# Nanobody substitutions against prefoldin subunit 2

The starting design is a nanobody modelled against two helices and the neighbouring strands of prefoldin subunit 2. Nothing here is measured: both structures and outcomes are computed predictions.

Target sequence: MAAKGKGKTQEQIVAGFQELRQQQRAVAGKISELNGDLKEHEIVIDTLKETESSRKCFRMVGGVLVEHTVEGVLPALINHKEQDKVYIKHIHNIGKGLLF

Starting design: QVQLQESGGGLVMTGGSLRLSCAVSGRTFSIRPVAWFRQAPGKEREFVSGMYWDGSDSYSADSVKDRFTISRDKTKNTVYLQMNSLKPEDTAVYYCAATNLRNKEGVWTAELYSYWGQGTQVTVSS

Predicted starting complex, target first:
Amino acid sequence: MAAKGKGKTQEQIVAGFQELRQQQRAVAGKISELNGDLKEHEIVIDTLKETESSRKCFRMVGGVLVEHTVEGVLPALINHKEQDKVYIKHIHNIGKGLLF
Amino acid sequence: QVQLQESGGGLVMTGGSLRLSCAVSGRTFSIRPVAWFRQAPGKEREFVSGMYWDGSDSYSADSVKDRFTISRDKTKNTVYLQMNSLKPEDTAVYYCAATNLRNKEGVWTAELYSYWGQGTQVTVSS
């Protein structure tokens, strides 16, 4: 049996295309999920900004429910929202790489 | 729209038990967390216990976590609060509340809840 020469079969080309399409769908799905999370973060943050700053609330941190105030939780929530924005930008750049 | 109706409140002696029920109707698919809040006279409405609608995780305020248990009957769209070892400081109007927010932030406060029952009175006497 002679060694197969350089080149891709039709099956290899089709499989490569199908894998790329699957990766593109996964990236699009992740972007959609993250945008939904960002919208909810904004709703929660806006609601708490209109709430009395000393109002008691509870926040789940690492599986533990901790008593806080509205003013105590807001910085962490805002930071989490900003982290999501940065991550969405990163995922979007990965998606651009898949189109090329 | 979601409607909530509490029941099961009443008068009980210190050390006694009560089981509150919250019947949930309407667009239950849109509900994510459900929680019990309570309000004593002259005080703010405070978080008691909450769970995600799928029933997998539940959490309670430290003041009640060893005594109160939240649960759900998936077949009846009903949420329960089992209250054991009741104390006079548990005296309050208890409200069932629900929201469409997924609560990925893990924040349990009344201002994030859109649907409320009418409340049921729990009175714990000495």

Numbering runs sequentially along each chain, without an antibody scheme. CDR3 makes most of the contacts. Its Arg102 and Lys104 face target Glu33, Asp37 and Glu40, while its Gly106 and Trp108 form backbone hydrogen bonds with target strand residues Met60 and Phe58. CDR2 and the framework also touch the strands. Each trial modifies the baseline, the best design so far.

## Trial 1: p.Tyr59Lys/p.Leu112Tyr

It would seem that p.Tyr59Lys/p.Leu112Tyr leaves predicted affinity far lower. In the baseline, CDR2 Tyr59 rests on target Met60, and CDR3 Leu112 on target Val44 and Thr47. The variant cannot be placed reliably. A charge beside methionine or a bulky ring against the helix could be responsible.

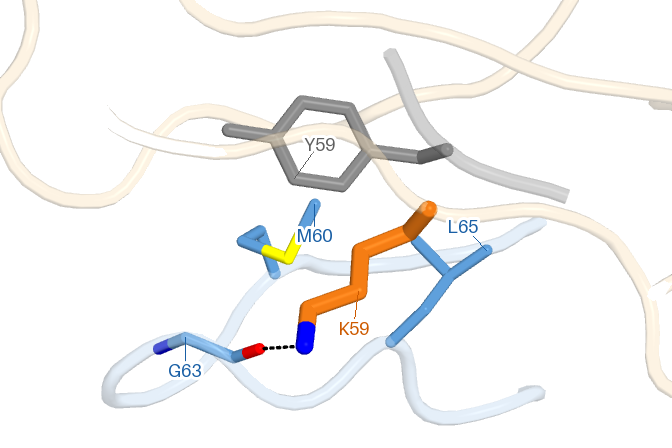
Binder p.Tyr59Lys near target Met60, Gly63 and Leu65, with the old side chain gray, the new one orange and target residues blue. Here and below, any dashes link polar atoms that lie close in one sampled model; the description keeps to bonds found in a majority of the models.

## Trial 2: p.Arg102Tyr/p.Val107Ile

The p.Arg102Tyr/p.Val107Ile variant and the baseline are predicted to bind about equally. Tyr102 gives up arginine's salt bridges to target Asp37 and Glu40 but keeps the backbone hydrogen bond to Glu40. Ile107, like valine, touches target Arg59 and Leu77. New polar contacts from binder Glu105 to target Arg59 and His80 may offset the losses. The baseline stays.

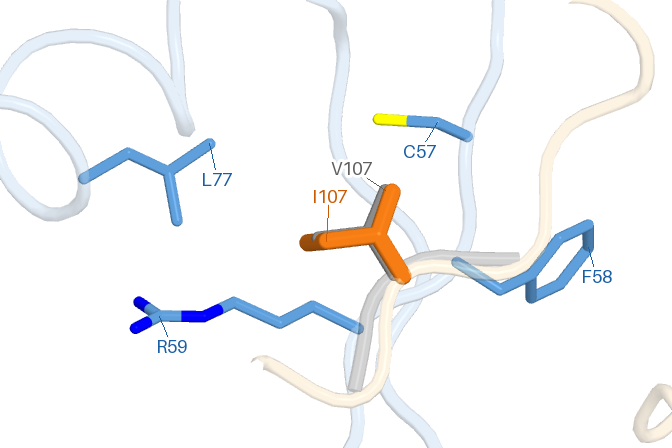
Binder p.Val107Ile beside target Cys57, Phe58, Arg59 and Leu77.

## Trial 3: p.Thr109Lys

Here p.Thr109Lys lowers predicted binding and is dropped. CDR3 Thr109 lies against target Cys57, whereas the lysine variant has no dependable pose. A long, charged side chain may fit poorly here, close to target Arg55 and Lys56.

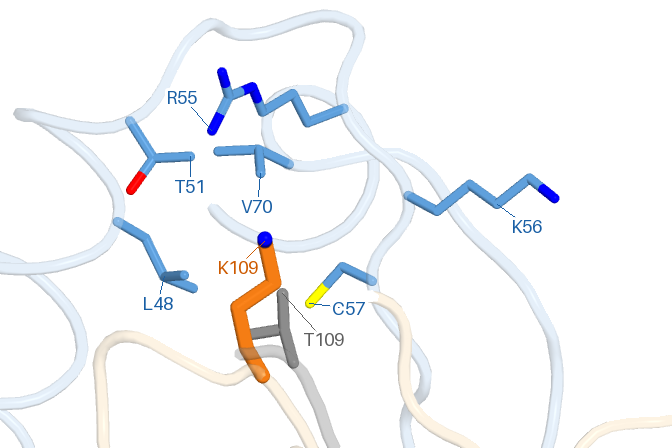
Binder p.Thr109Lys near target Arg55, Lys56 and Cys57.

## Trial 4: p.Leu112Asn

With p.Leu112Asn, modelled affinity appears to fall sharply. Leucine covers target Val44 and Thr47, and with asparagine the complex becomes uncertain. This helical patch probably needs a nonpolar partner of about leucine's size, so Leu112 stays.

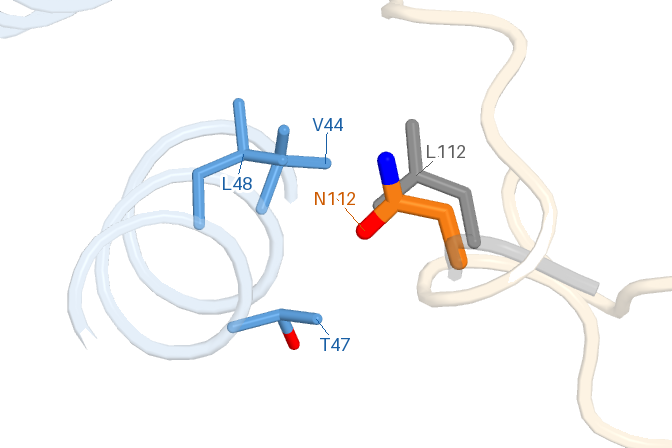
Binder p.Leu112Asn near target Val44, Thr47 and Leu48.

## Trial 5: p.Glu105Leu

Against the baseline, the p.Glu105Leu variant is predicted to bind tighter. CDR3 Glu105 hydrogen-bonds to target His41 but sits close to the like charge of target Glu40. Leucine gives up that bond, keeps the packing on target His41, Val44 and Leu77, and adds His80. Relief of repulsion and a better nonpolar fit between the helices probably both help. This becomes the baseline.

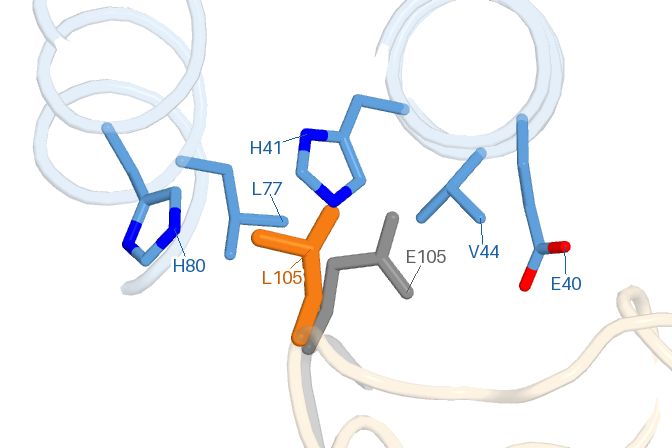
Binder p.Glu105Leu among target Glu40, His41, Val44, Leu77 and His80.

## Trial 6: p.Leu101Gly/p.Arg102Tyr

Here p.Leu101Gly/p.Arg102Tyr greatly lowers computed binding. Both original CDR3 residues contact target Glu40, and the variant has no reliable placement. Tyr102 is tolerated in trial 2, which casts suspicion on glycine's lost packing and added flexibility, though the backgrounds differ. Neither is kept.

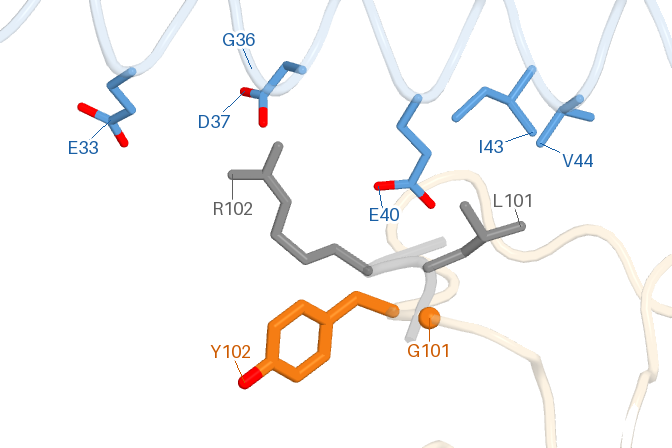
Binder p.Leu101Gly/p.Arg102Tyr near target Asp37, Glu40 and Ile43.

## Trial 7: p.Arg102Pro/p.Leu105Phe

It would seem that p.Arg102Pro/p.Leu105Phe leaves expected affinity much lower. Pro102 still touches target Glu40 but loses all of arginine's salt bridges and hydrogen bonds; proline has neither a charge nor a backbone NH. Phe105 trades target Val44 for Glu40, and binder Leu101 loses its contact with that glutamate. The pair is discarded.

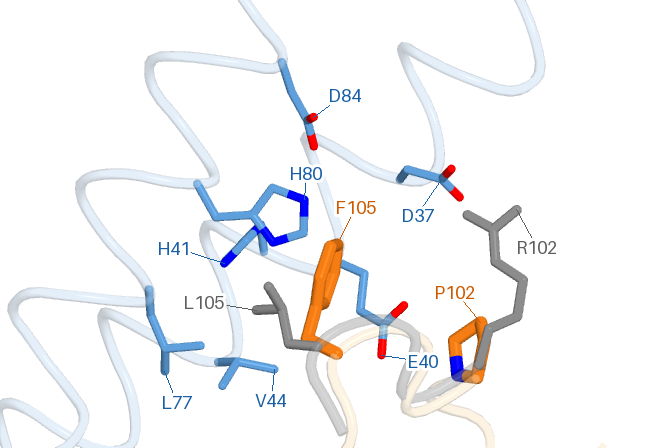
Binder p.Arg102Pro/p.Leu105Phe near target Asp37, Glu40, His41 and His80.

## Trial 8: p.Arg102Lys

The p.Arg102Lys variant is predicted to bind much like the baseline, which stays. Lysine keeps the salt bridge to target Asp37 and the backbone hydrogen bond to Glu40. It loses the bridge to target Glu40 and the bond to Gly36, suggesting that those two are dispensable.

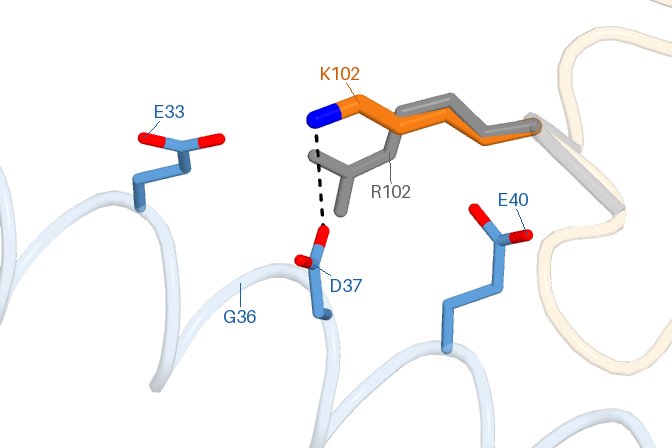
Binder p.Arg102Lys facing target Gly36, Asp37 and Glu40.

## Trial 9: p.Pro33Val

Here p.Pro33Val keeps predicted binding roughly steady and is not carried forward. Neither residue at this CDR1 position makes lasting contact with the target. Framework Glu44 stops packing on target Arg55, at no evident cost.

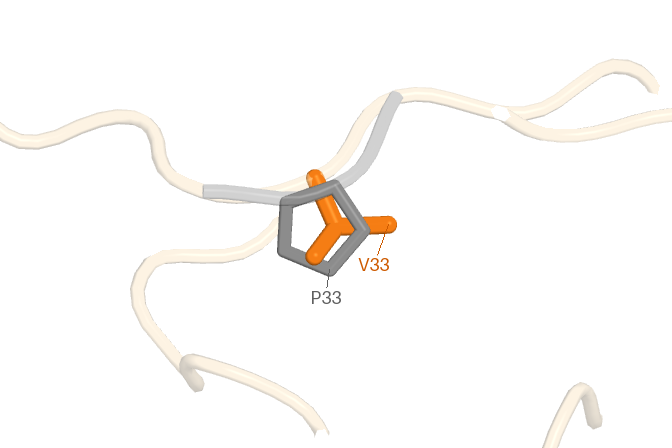
Binder p.Pro33Val, with no target residue close enough to draw.

## Trial 10: p.Leu105His/p.Glu111Leu

With p.Leu105His/p.Glu111Leu, modelled affinity seems lower. The more polar His105 keeps target His41 and Val44 but loses Leu77 and His80. CDR3 Leu111 still touches target Thr51 and Arg55 but cannot form glutamate's salt bridge to that arginine. Either loss could matter, and the baseline stands.

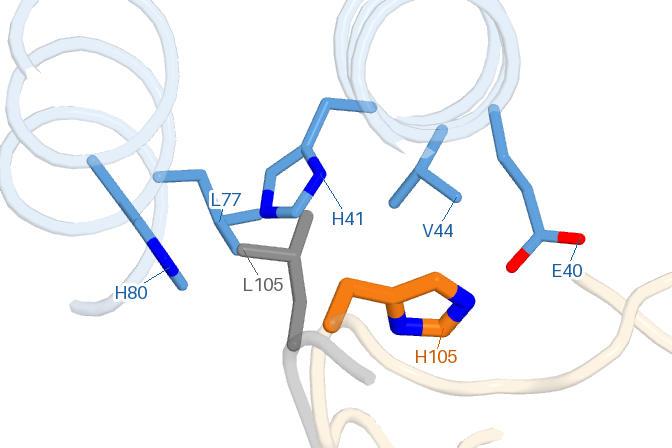
Binder p.Leu105His near target His41, Val44, Leu77 and His80.

## Trial 11: p.Leu105Phe

The p.Leu105Phe variant is predicted to bind more weakly than the baseline. The ring touches target Asp37, His41 and His80 but leaves the nonpolar Val44 and Leu77. Shape therefore seems to matter as well as hydrophobicity, and this substitution may explain part of the drop in trial 7. Leu105 stays.

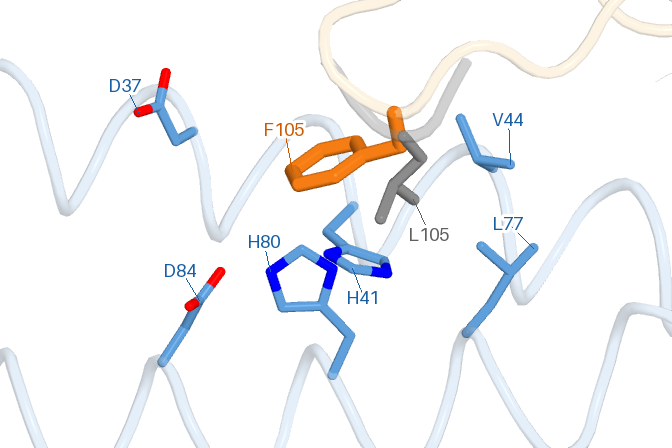
Binder p.Leu105Phe near target Asp37, His41, Val44, Leu77 and His80.

## Trial 12: p.Tyr59Ala/p.Val107Ile

Here p.Tyr59Ala/p.Val107Ile raises predicted binding. Ala59 touches target Leu65 in place of Met60, which binder Trp108 now contacts. Val107 reaches only target Leu77 in this baseline, while Ile107 adds Val44, Cys57 and Arg59, spanning helices and strand. The smaller CDR2 residue may let CDR3 settle closer, but neither substitution is tested alone. Both enter the baseline.

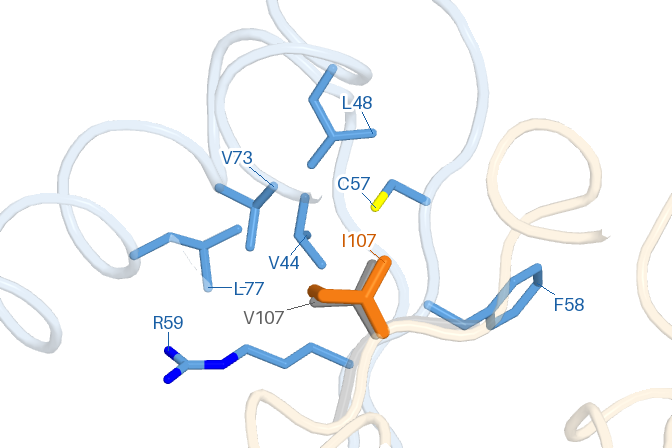
Binder p.Val107Ile among target Val44, Cys57, Arg59 and Leu77.

## Trial 13: p.Ala59Tyr/p.Thr109Glu

It would seem that p.Ala59Tyr/p.Thr109Glu leaves computed affinity lower. The restored Tyr59 touches target Met60 as well as Leu65, and Glu109 forms a salt bridge to target Arg55 that threonine cannot. However, binder Leu105 loses a backbone hydrogen bond to target Arg59, and binder Ile107 loses target Val44. A poorer seating of CDR3 may outweigh the gains. Neither is kept.

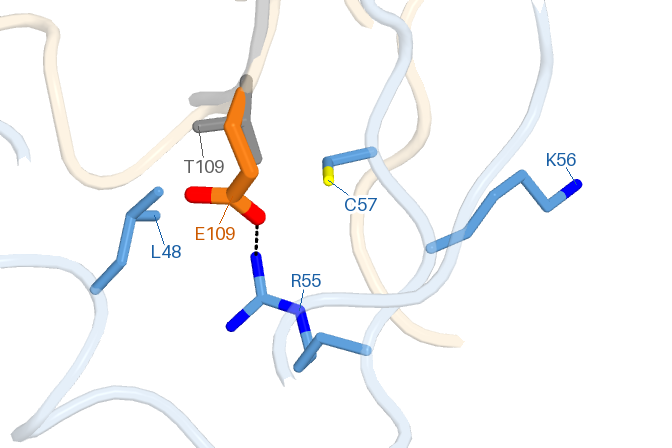
Binder p.Thr109Glu beside target Arg55, Lys56 and Cys57.

## Trial 14: p.Asn103Arg/p.Gly106Val

The p.Asn103Arg/p.Gly106Val variant is expected to bind far more weakly than the baseline. Arg103 engages target Glu40 more than asparagine does, but Val106 loses glycine's backbone hydrogen bond to target Met60. Binder Arg102 and Lys104 also lose salt bridges to target Asp37 and Glu33, respectively. A branched side chain may obstruct strand pairing, though the two effects are not separated. The baseline stays.

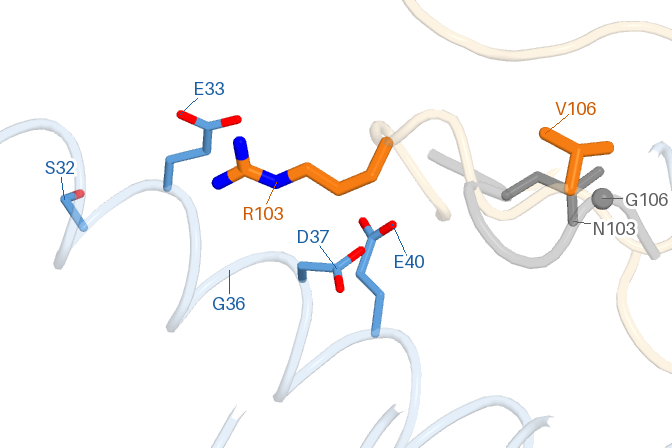
Binder p.Asn103Arg/p.Gly106Val near target Glu33, Asp37 and Glu40, with the old binder laid onto the new pose.

## Trial 15: p.Glu111Asp/p.Tyr113Phe

Here p.Glu111Asp/p.Tyr113Phe raises modelled binding. The shorter Asp111 keeps the salt bridge to target Arg55 and hydrogen-bonds to Thr51, where glutamate only packs. CDR3 position 113 makes no stable target contact with either ring. CDR2 Asp57 also gains hydrogen bonds to the backbone of target Gly62 and Gly63. Credit cannot be divided, and both substitutions join the baseline.

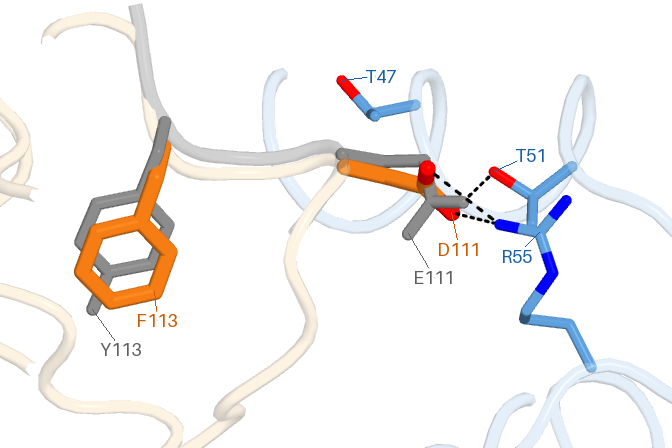
Binder p.Glu111Asp/p.Tyr113Phe near target Thr47, Thr51 and Arg55.

## Trial 16: p.Arg102Asp/p.Asn103Asp

With p.Arg102Asp/p.Asn103Asp, predicted affinity appears far lower. Asp102 loses the salt bridge to target Asp37, and Asp103 exchanges a backbone hydrogen bond to target Glu40 for contact with Val44. Two new negative charges beside an acidic helix probably cause repulsion. Both are discarded.

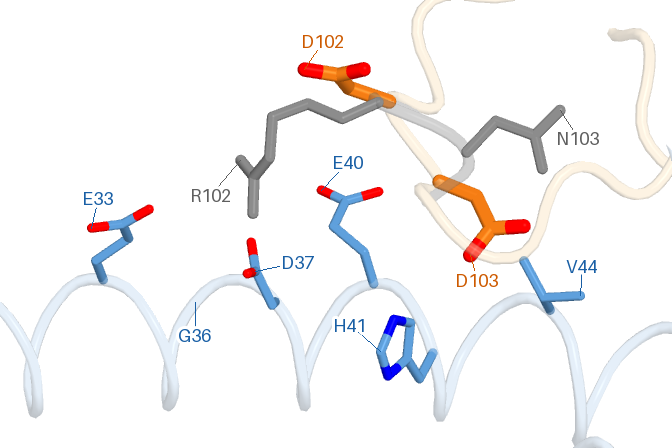
Binder p.Arg102Asp/p.Asn103Asp near target Asp37, Glu40 and Val44.

## Trial 17: p.Ser58Ala

The p.Ser58Ala variant and the baseline are predicted to bind about equally. Either residue at this CDR2 position only grazes target Met60 and Gly63, so the hydroxyl seems to matter little. Framework Ala61 gains contact with target Phe58, without clear benefit. Ser58 stays.

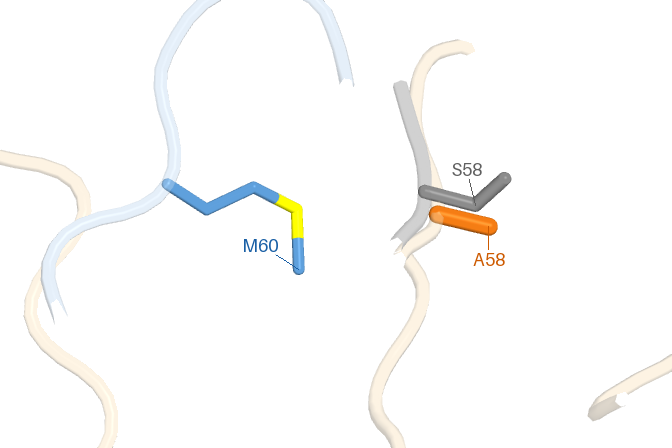
Binder p.Ser58Ala near target Met60.

## The final design

The best design comes from trial 15 and carries p.Tyr59Ala/p.Glu105Leu/p.Val107Ile/p.Glu111Asp/p.Tyr113Phe. It is predicted to bind far better than the start, with a confidently modelled interface.

Final sequence: QVQLQESGGGLVMTGGSLRLSCAVSGRTFSIRPVAWFRQAPGKEREFVSGMYWDGSDSASADSVKDRFTISRDKTKNTVYLQMNSLKPEDTAVYYCAATNLRNKLGIWTADLFSYWGQGTQVTVSS

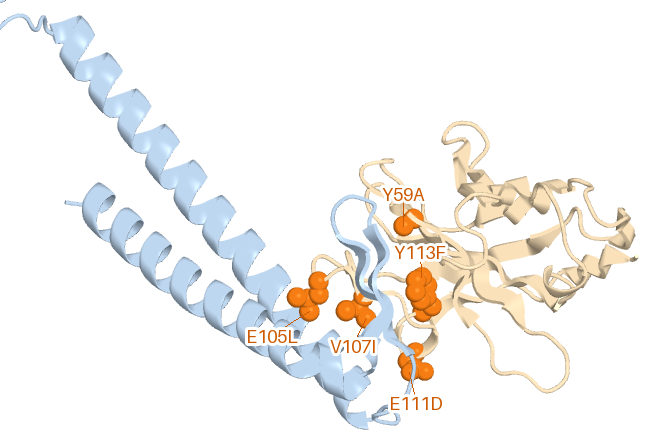
The final complex, with the target pale blue, the binder pale orange and side chains that differ from the start as orange spheres.

## What the target wants from a binder

The predictions favor an aliphatic core in CDR3: Leu105 against target His41, Val44, Leu77 and His80, Ile107 between helices and strand, and Leu112 on target Val44 and Thr47. Binder Gly106 and Trp108 pair with the target strand, whose Phe58, Met60 and Leu65 are covered by framework Phe47 and CDR2 Ala59. The support for Ala59 and Ile107 is joint.

Complementary charges flank this core. Binder Lys104 and arginine or lysine at 102 suit the acidic helix, although tyrosine at 102 is tolerated in one background. Binder Asp111 suits target Thr51 and Arg55, and binder Asp57 meets the target's glycine loop.

The predictions argue against glutamate or phenylalanine at binder position 105, asparagine at 112, lysine at 109, and paired acids at 102 and 103. Gly101, Pro102, His105, Val106 and Leu111 in the binder are also suspect, though each is tested only alongside another substitution.